The target is a Campylobacterota protein containing a septum formation inhibitor MinC C-terminal domain, and the sequence shown may be just one domain of it.

Target: MKVKQYSIKVFEISIDSQSSFLAFMDKNIIMLKHYLLYLKGEITPAIEEYLNAHEITYTTHLTLRGKTHQELVLKQSDLKIIDDIVRSGQDIKVQSDLLVLNRVNSGAKLQVEGNLIITGNVDGMIFCNGDFMLVKTSKKAMIVFNGVEIDGSLLQNKFNKIIFNGEEIIVTPIEKEPKWA

Starting minibinder, 74 residues: MTIKEKLTLQLKRMAEKFAGLVKDEDKKIEVIELVAYVMADKLIKNGVARVESKDYTIVFERRGDKVFVEVKRN

Predicted complex (target, then binder):
Amino acid sequence: MKVKQYSIKVFEISIDSQSSFLAFMDKNIIMLKHYLLYLKGEITPAIEEYLNAHEITYTTHLTLRGKTHQELVLKQSDLKIIDDIVRSGQDIKVQSDLLVLNRVNSGAKLQVEGNLIITGNVDGMIFCNGDFMLVKTSKKAMIVFNGVEIDGSLLQNKFNKIIFNGEEIIVTPIEKEPKWA
Amino acid sequence: MTIKEKLTLQLKRMAEKFAGLVKDEDKKIEVIELVAYVMADKLIKNGVARVESKDYTIVFERRGDKVFVEVKRN
């Protein structure tokens, strides 16, 4: 007899309606196939048929002894792309990585929990809590990276990769042909 | 070649198809490569990576050392 021990990721989903659940499943089905779903709420015949047709692994009973598991917030994307100008008065909040393919105007605000890449000039306010960001900014911008305001004088006229290693901010210019590829 | 390197090359080629989203040609190569690098890491960790834009949702799925893509119009 062979015994293996491993961990799996679980998505806990509270079903408030059949239509909202099915819409959520359709949007995320490719991702959700890789997880165990813990479903709370009414499982209608239509929901059950959907889960079976897509061979989704799920349970309605998940009771674990010990410490309470950490609540996981479902990310609906790993990377979001914005290709429009981020305009004055916009306050954009993103839980994933974010790629902005345009400029960020003065009076605009970005709040990003993941990594941030902005290809245009930045004049607005940036809050980023990711592992890194890549920006080319003007002295007008306010940039806060993992709670530390970045002095605009540290940034060059090229794209700069900004990393916080736990002790200091490291600014590295990005060349046109990066060595990682 | 490592799995990450193989996945990154495939993602780079796929990202070049979407490079029309980048307005500035000088930034295009660096953006494509950085996105490919970040997405390869997510594919290694999760087996799947989801990209969302205004007009398209793109799902990358790893099967061994190969990347498969599904594009849905929003």

The binder's second helix lies across a hydrophobic patch formed by the target's Leu99, Ile117, Phe132 and Leu134. Its first strand pairs with the target's backbone from Asp78 to Ile81, and its sheet also meets the target's Ile30 and His34.

All structures and outcomes here are computed, and none has been confirmed by experiment. Each step alters the template, meaning the best design so far, and is compared with it. Substitutions always refer to the binder.

## Step 1: Glu30→Gln and Val35→Ile

These two substitutions in the second helix leave predicted binding about the same, so the template stays. Glu30 touches the target's Ile174 and Lys176 and hydrogen-bonds to the latter's backbone, whereas Gln30 finds no steady partner. The larger Ile35 firms up a faint contact with the target's Leu99. The effects may cancel, or both may be small.

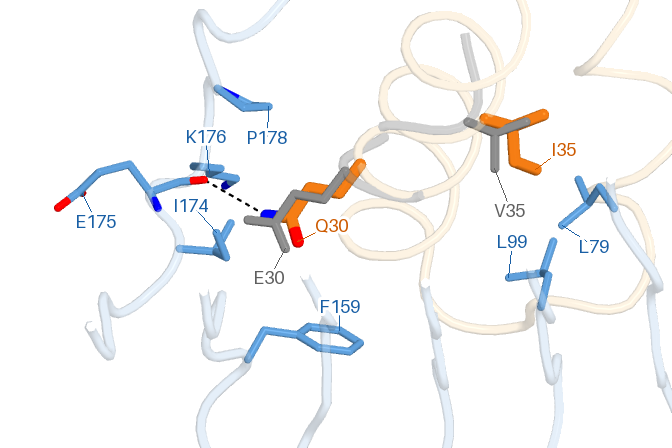
Glu30→Gln and Val35→Ile with Leu79, Leu99, Ile174 and Lys176, showing old side chains in gray, new ones in orange and target residues in blue. Here and below, any dashes link polar atoms that lie close in one sampled model; the description keeps to bonds found in a majority of the models.

## Step 2: Leu21→Ala, Glu30→Lys and Glu61→Arg

The trio makes no real difference in silico and is dropped. Ala21, in the loop before the second helix, gives up leucine's contact with the target's Leu101. Lys30 loses the target's Ile174 and Lys176, and Arg61, on the second strand, loses a glancing touch with its Ile30 and His34. None of these contacts looks essential.

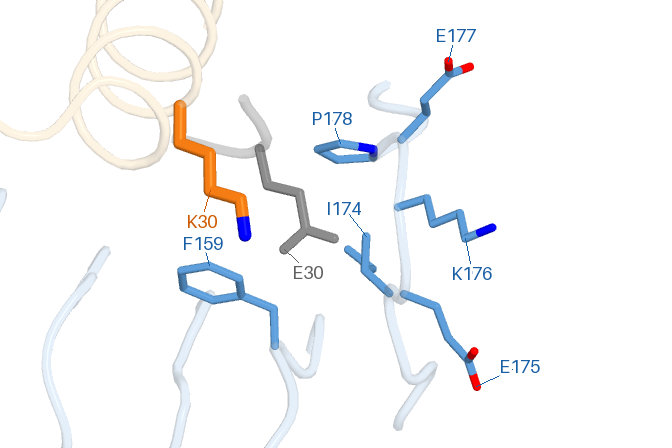
Glu30→Lys with the target's Phe159, Ile174 and Lys176.

## Step 3: Glu30→Lys

Made alone, this charge reversal yields an equally good predicted binder, and the template is unchanged. The lysine only brushes the target's Phe159 and Glu177. Losing glutamate's hydrogen bond to the Lys176 backbone apparently costs little.

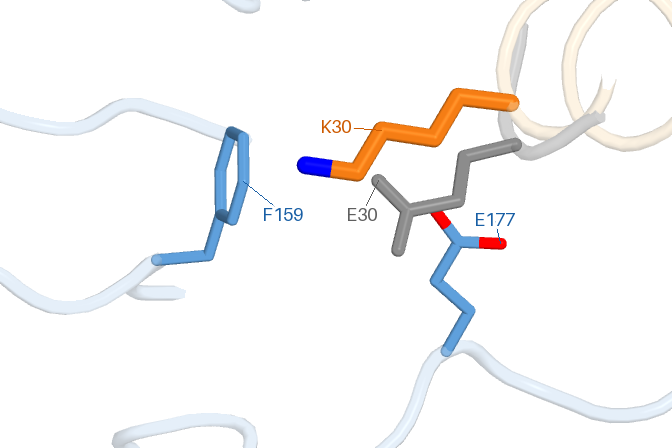
Glu30→Lys with the target's Phe159 and Glu177.

## Step 4: Glu61→Lys

By the model, this variant is about as likely to bind as the template, which stays. Glu61 only grazes the target's Ile30 and His34, and lysine makes no lasting contact, so charge here seems unimportant. Elsewhere, the binder's Leu34 and Tyr37 leave the target's Trp180 without evident penalty.

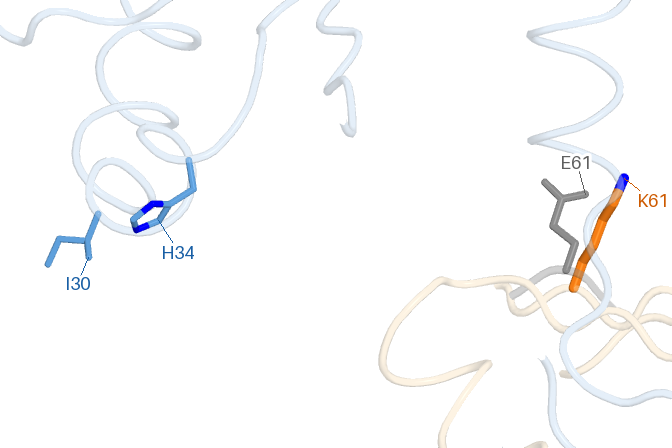
Glu61→Lys with the target's Ile30 and His34.

## Step 5: Leu21→Lys

Predicted stability holds level, and the lysine is not kept. It trades leucine's hydrophobic contact with the target's Leu101 for a faint approach to Asp83, with no salt bridge. The second helix also sheds contacts with the target's Leu134, Lys176 and Trp180. Again, leucine looks dispensable in this loop.

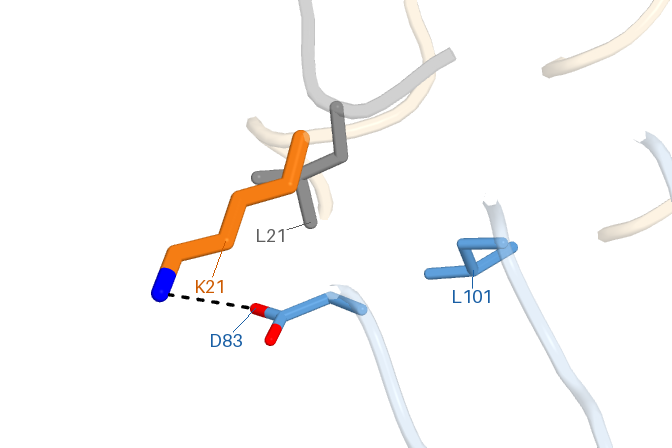
Leu21→Lys with the target's Asp83 and Leu101.

## Step 6: Lys27→Leu, Ile29→Glu and Val59→Leu

Together, these substitutions are predicted to stabilize the complex, and all three enter the template. In the second helix, Lys27 hydrogen-bonds to the backbone of the target's Thr119 and touches Phe159. Leucine gives up that bond but rests against both residues, a plausible fit for an uncharged side chain beside an aromatic ring. Glu29 forms a salt bridge with the target's Lys179, where isoleucine merely skims Lys176.

On the second strand, Leu59 loses valine's contact with the target's Ile30. The binder also shifts, loosening contacts with the target's Lys176 and Trp180. No single substitution can take the credit.

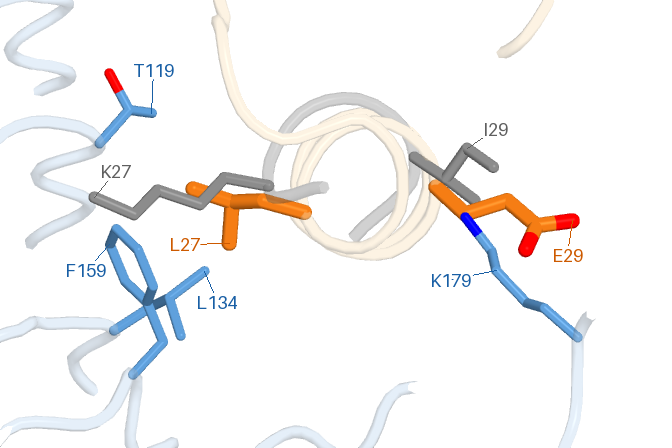
Lys27→Leu and Ile29→Glu with the target's Thr119, Leu134, Phe159 and Lys179.

## Step 7: Asp26→Ser and Glu30→Leu

This pair neither outperforms nor underperforms in silico, so it is set aside. Near the start of the second helix, Ser26 loses aspartate's contact with the target's Lys176. Leu30 exchanges the salt bridge that Glu30 now makes with the target's Lys161 for light touches on Leu134, Ile174 and Pro178.

The binder moves, perhaps compensating: its Asp24 pairs with the target's Lys158, and its Leu34 and Tyr37 reach Trp180.

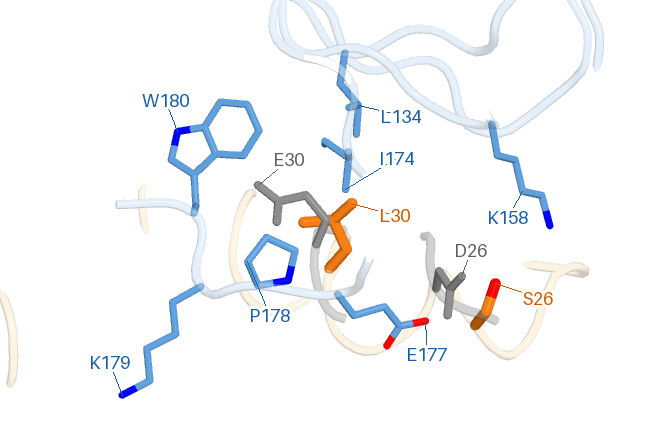
Asp26→Ser and Glu30→Leu with the target's Leu134, Lys158, Ile174 and Pro178.

## Step 8: Arg50→Ala

Trimming this first-strand side chain has no clear effect on predicted binding, and the template keeps arginine. Alanine loses a hydrogen bond to the backbone of the target's Gln76 and a contact with Ser77, and the binder repositions. The backbone hydrogen bonds to the target's Asp78 and Leu79 survive, suggesting that strand pairing matters more than arginine's charge.

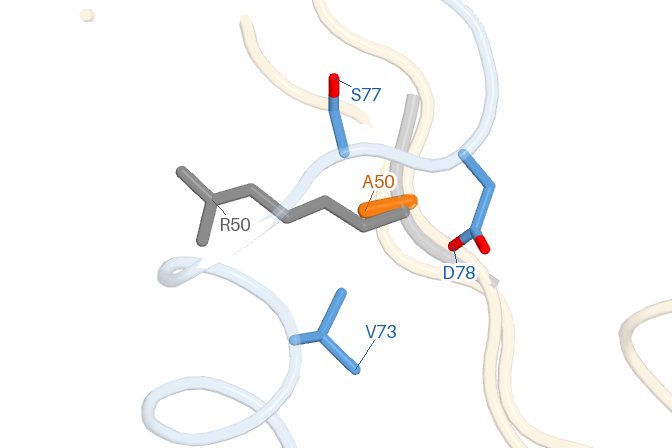
Arg50→Ala with the target's Val73, Ser77 and Asp78.

## Step 9: Val38→Leu and Arg50→Ile

The result is a better predicted binder, which becomes the template. In the second helix, Leu38 keeps valine's contact with the target's Phe132. Ile50 preserves the strand pairing and lies against the target's Gln76, Ser77 and, newly, Met31. Nearby, the binder's Glu52 gains a hydrogen bond to Ser77.

Isoleucine's branched side chain suits a strand and offers hydrophobic surface that alanine lacks. That may explain the gain, though Leu38 could equally contribute.

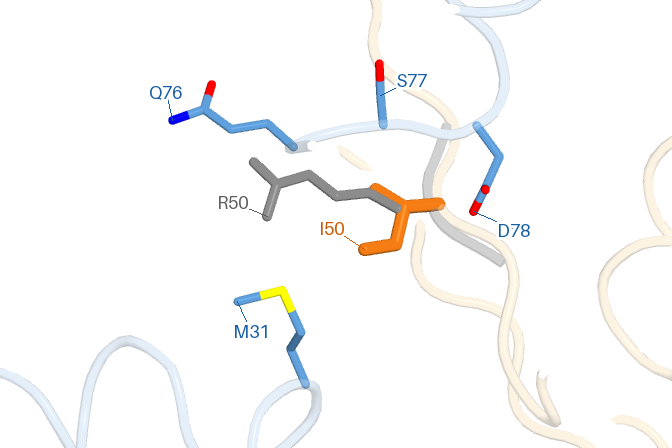
Arg50→Ile with the target's Met31, Gln76, Ser77 and Asp78.

## Step 10: Phe18→His, Val31→His and Arg63→Lys

This combination is predicted to destabilize the complex severely and is discarded. Positions 18, in the first helix, and 63, in the second strand, have no steady target contact before or after. Val31 in the second helix sits against the target's Leu99, while histidine meets Leu101 instead. The binder shifts: its Leu27 leaves the target's Thr119 and Phe159, and its Leu21 leaves Leu101, although Leu34 and Tyr37 find new contacts.

A bulky polar ring on the hydrophobic face is the likeliest culprit, but the other substitutions cannot be cleared.

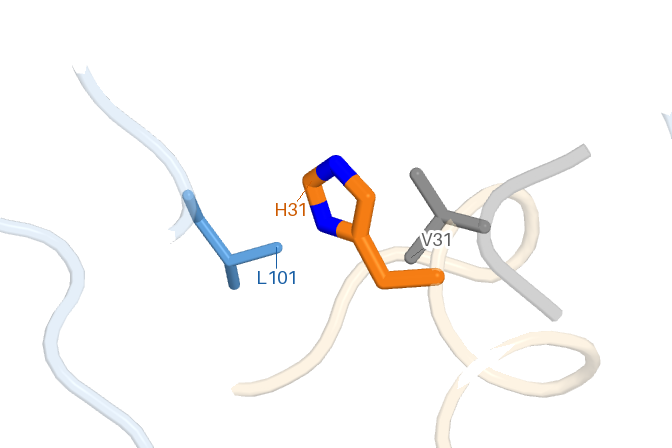
Val31→His with the target's Leu101.

## Step 11: Glu52→Ser

The model finds binding about equally likely, and the template stands. Serine keeps this first-strand position's hydrogen bond to the target's Ser77 and its backbone bonds to Leu79 and Ile81, while the binder's Ser53 settles against Ile81. Glutamate's length and charge seem unnecessary.

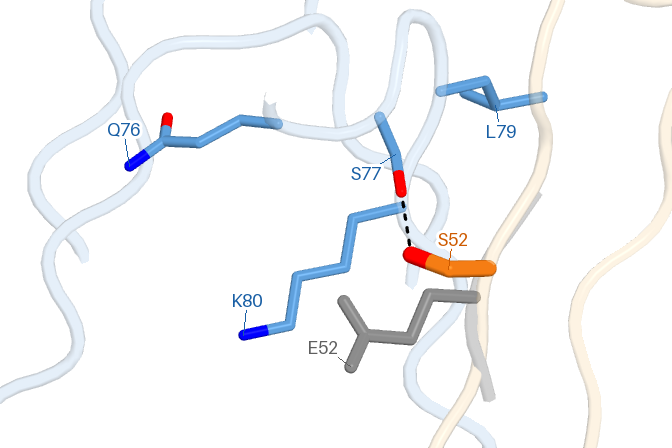
Glu52→Ser with the target's Gln76, Ser77, Leu79 and Lys80.

## Step 12: Phe18→Tyr

Tyrosine performs on a par with phenylalanine in silico and is not adopted. Neither ring makes steady contact with the target here, so the added hydroxyl appears to have nothing to offer the interface.

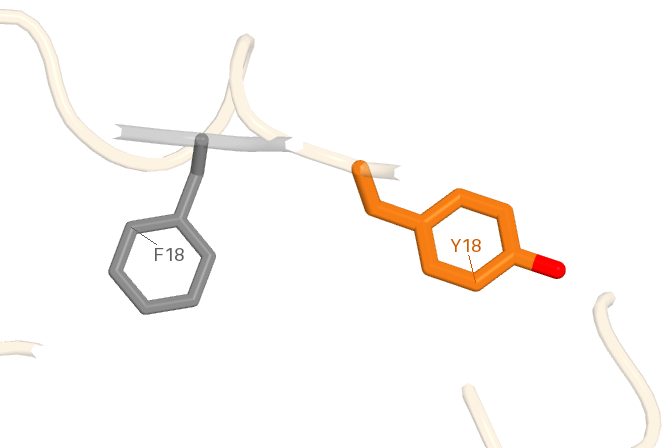
Phe18→Tyr, with no target residue close enough to be drawn.

## Step 13: Met39→Leu

This second-helix substitution makes binding more likely, by the model, and joins the template. Leucine actually touches the target's Leu79 less than methionine does, and the binder's Glu52 loses its bond to Ser77. The gains lie elsewhere: the binder's Leu27 reaches the target's Leu134, and its Leu38 meets Asp97 and Asn115. The shorter, branched side chain may let the helix seat more snugly.

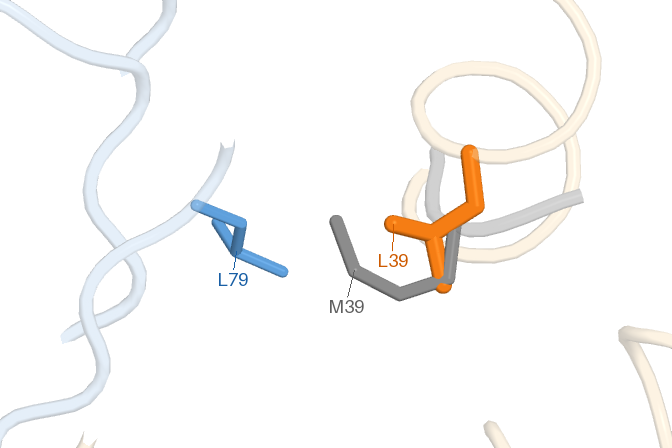
Met39→Leu with the target's Leu79.

## Step 14: Phe18→Ala and Glu70→Ala

The double alanine variant is a poorer predicted binder, so both original residues stay. In this template, Phe18 leans on the target's Ile81, while Glu70 on the third strand touches the target's Ile30 and hydrogen-bonds to His34. Alanine reaches none of them. Either loss could be responsible, and removing the ring might also loosen the binder's own core.

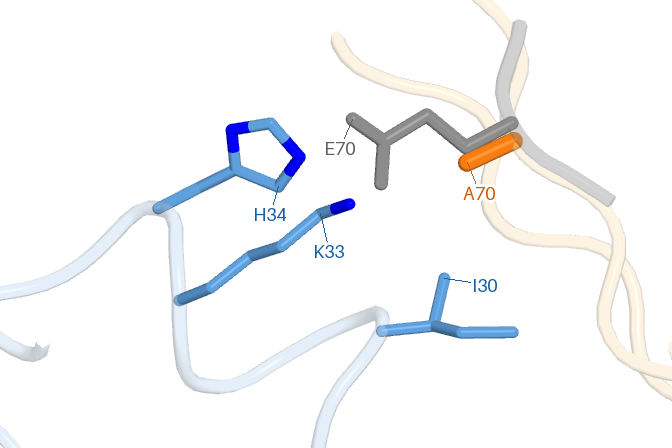
Glu70→Ala with the target's Ile30, Lys33 and His34.

## Step 15: Leu21→Ser

Serine outperforms leucine in silico and is carried forward. It retains only a trace of the contact with the target's Leu101, so the contacts do not explain the gain. A small polar residue may suit this loop, though alanine and lysine, tried on the starting design, brought no benefit.

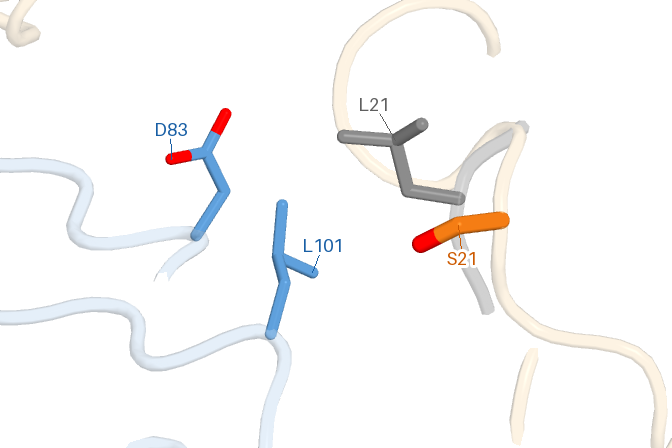
Leu21→Ser with the target's Asp83 and Leu101.

## The final design

The best design carries Leu21→Ser, Lys27→Leu, Ile29→Glu, Val38→Leu, Met39→Leu, Arg50→Ile and Val59→Leu. It is a far better predicted binder than the starting design, with a confidently modelled interface.

Final sequence: MTIKEKLTLQLKRMAEKFAGSVKDEDLKEEVIELVAYLLADKLIKNGVAIVESKDYTILFERRGDKVFVEVKRN

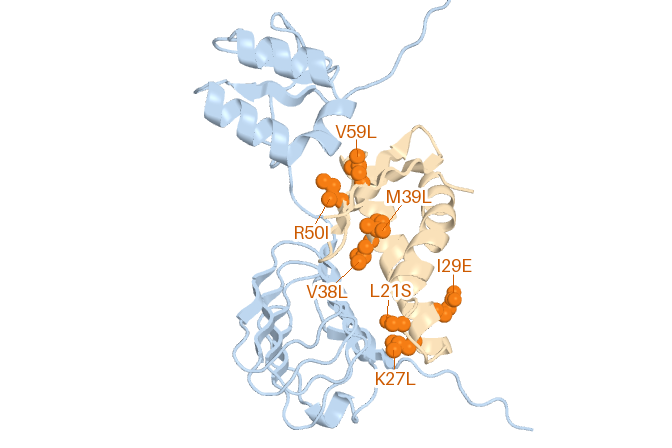
The final complex, with the target in pale blue, the binder in pale orange and side chains that differ from the start as orange spheres.

## What this target wants

The predictions favor a hydrophobic face on the binder's second helix. Leu27 covers the target's Thr119, Leu134 and Phe159, while Val31, Leu34 and Leu38 spread over its Ile117 and Phe132. Leucine is preferred to methionine at position 39, beside the target's Leu79.

They also favor an intact strand at binder positions 50 to 52, paired with the target's Asp78, Leu79 and Ile81. Ile50 adds contact with the target's Met31, Val51 lies against its Leu79 and Ile81, and position 52 accepts glutamate or serine.

Around the edges, the binder's Leu59 ends up against the target's Ile30 and His34, and serine is the favored residue among those tried at position 21. The binder's Glu30 and Lys54 form salt bridges with the target's Lys161 and Asp84, but position 30 tolerates varied chemistry, and reversing the charge at 30 or 61 achieves nothing.

The changes to avoid, by the model, are a bulky polar residue at 31 and stripping the side chains at 18 and 70, though both warnings come from combined substitutions.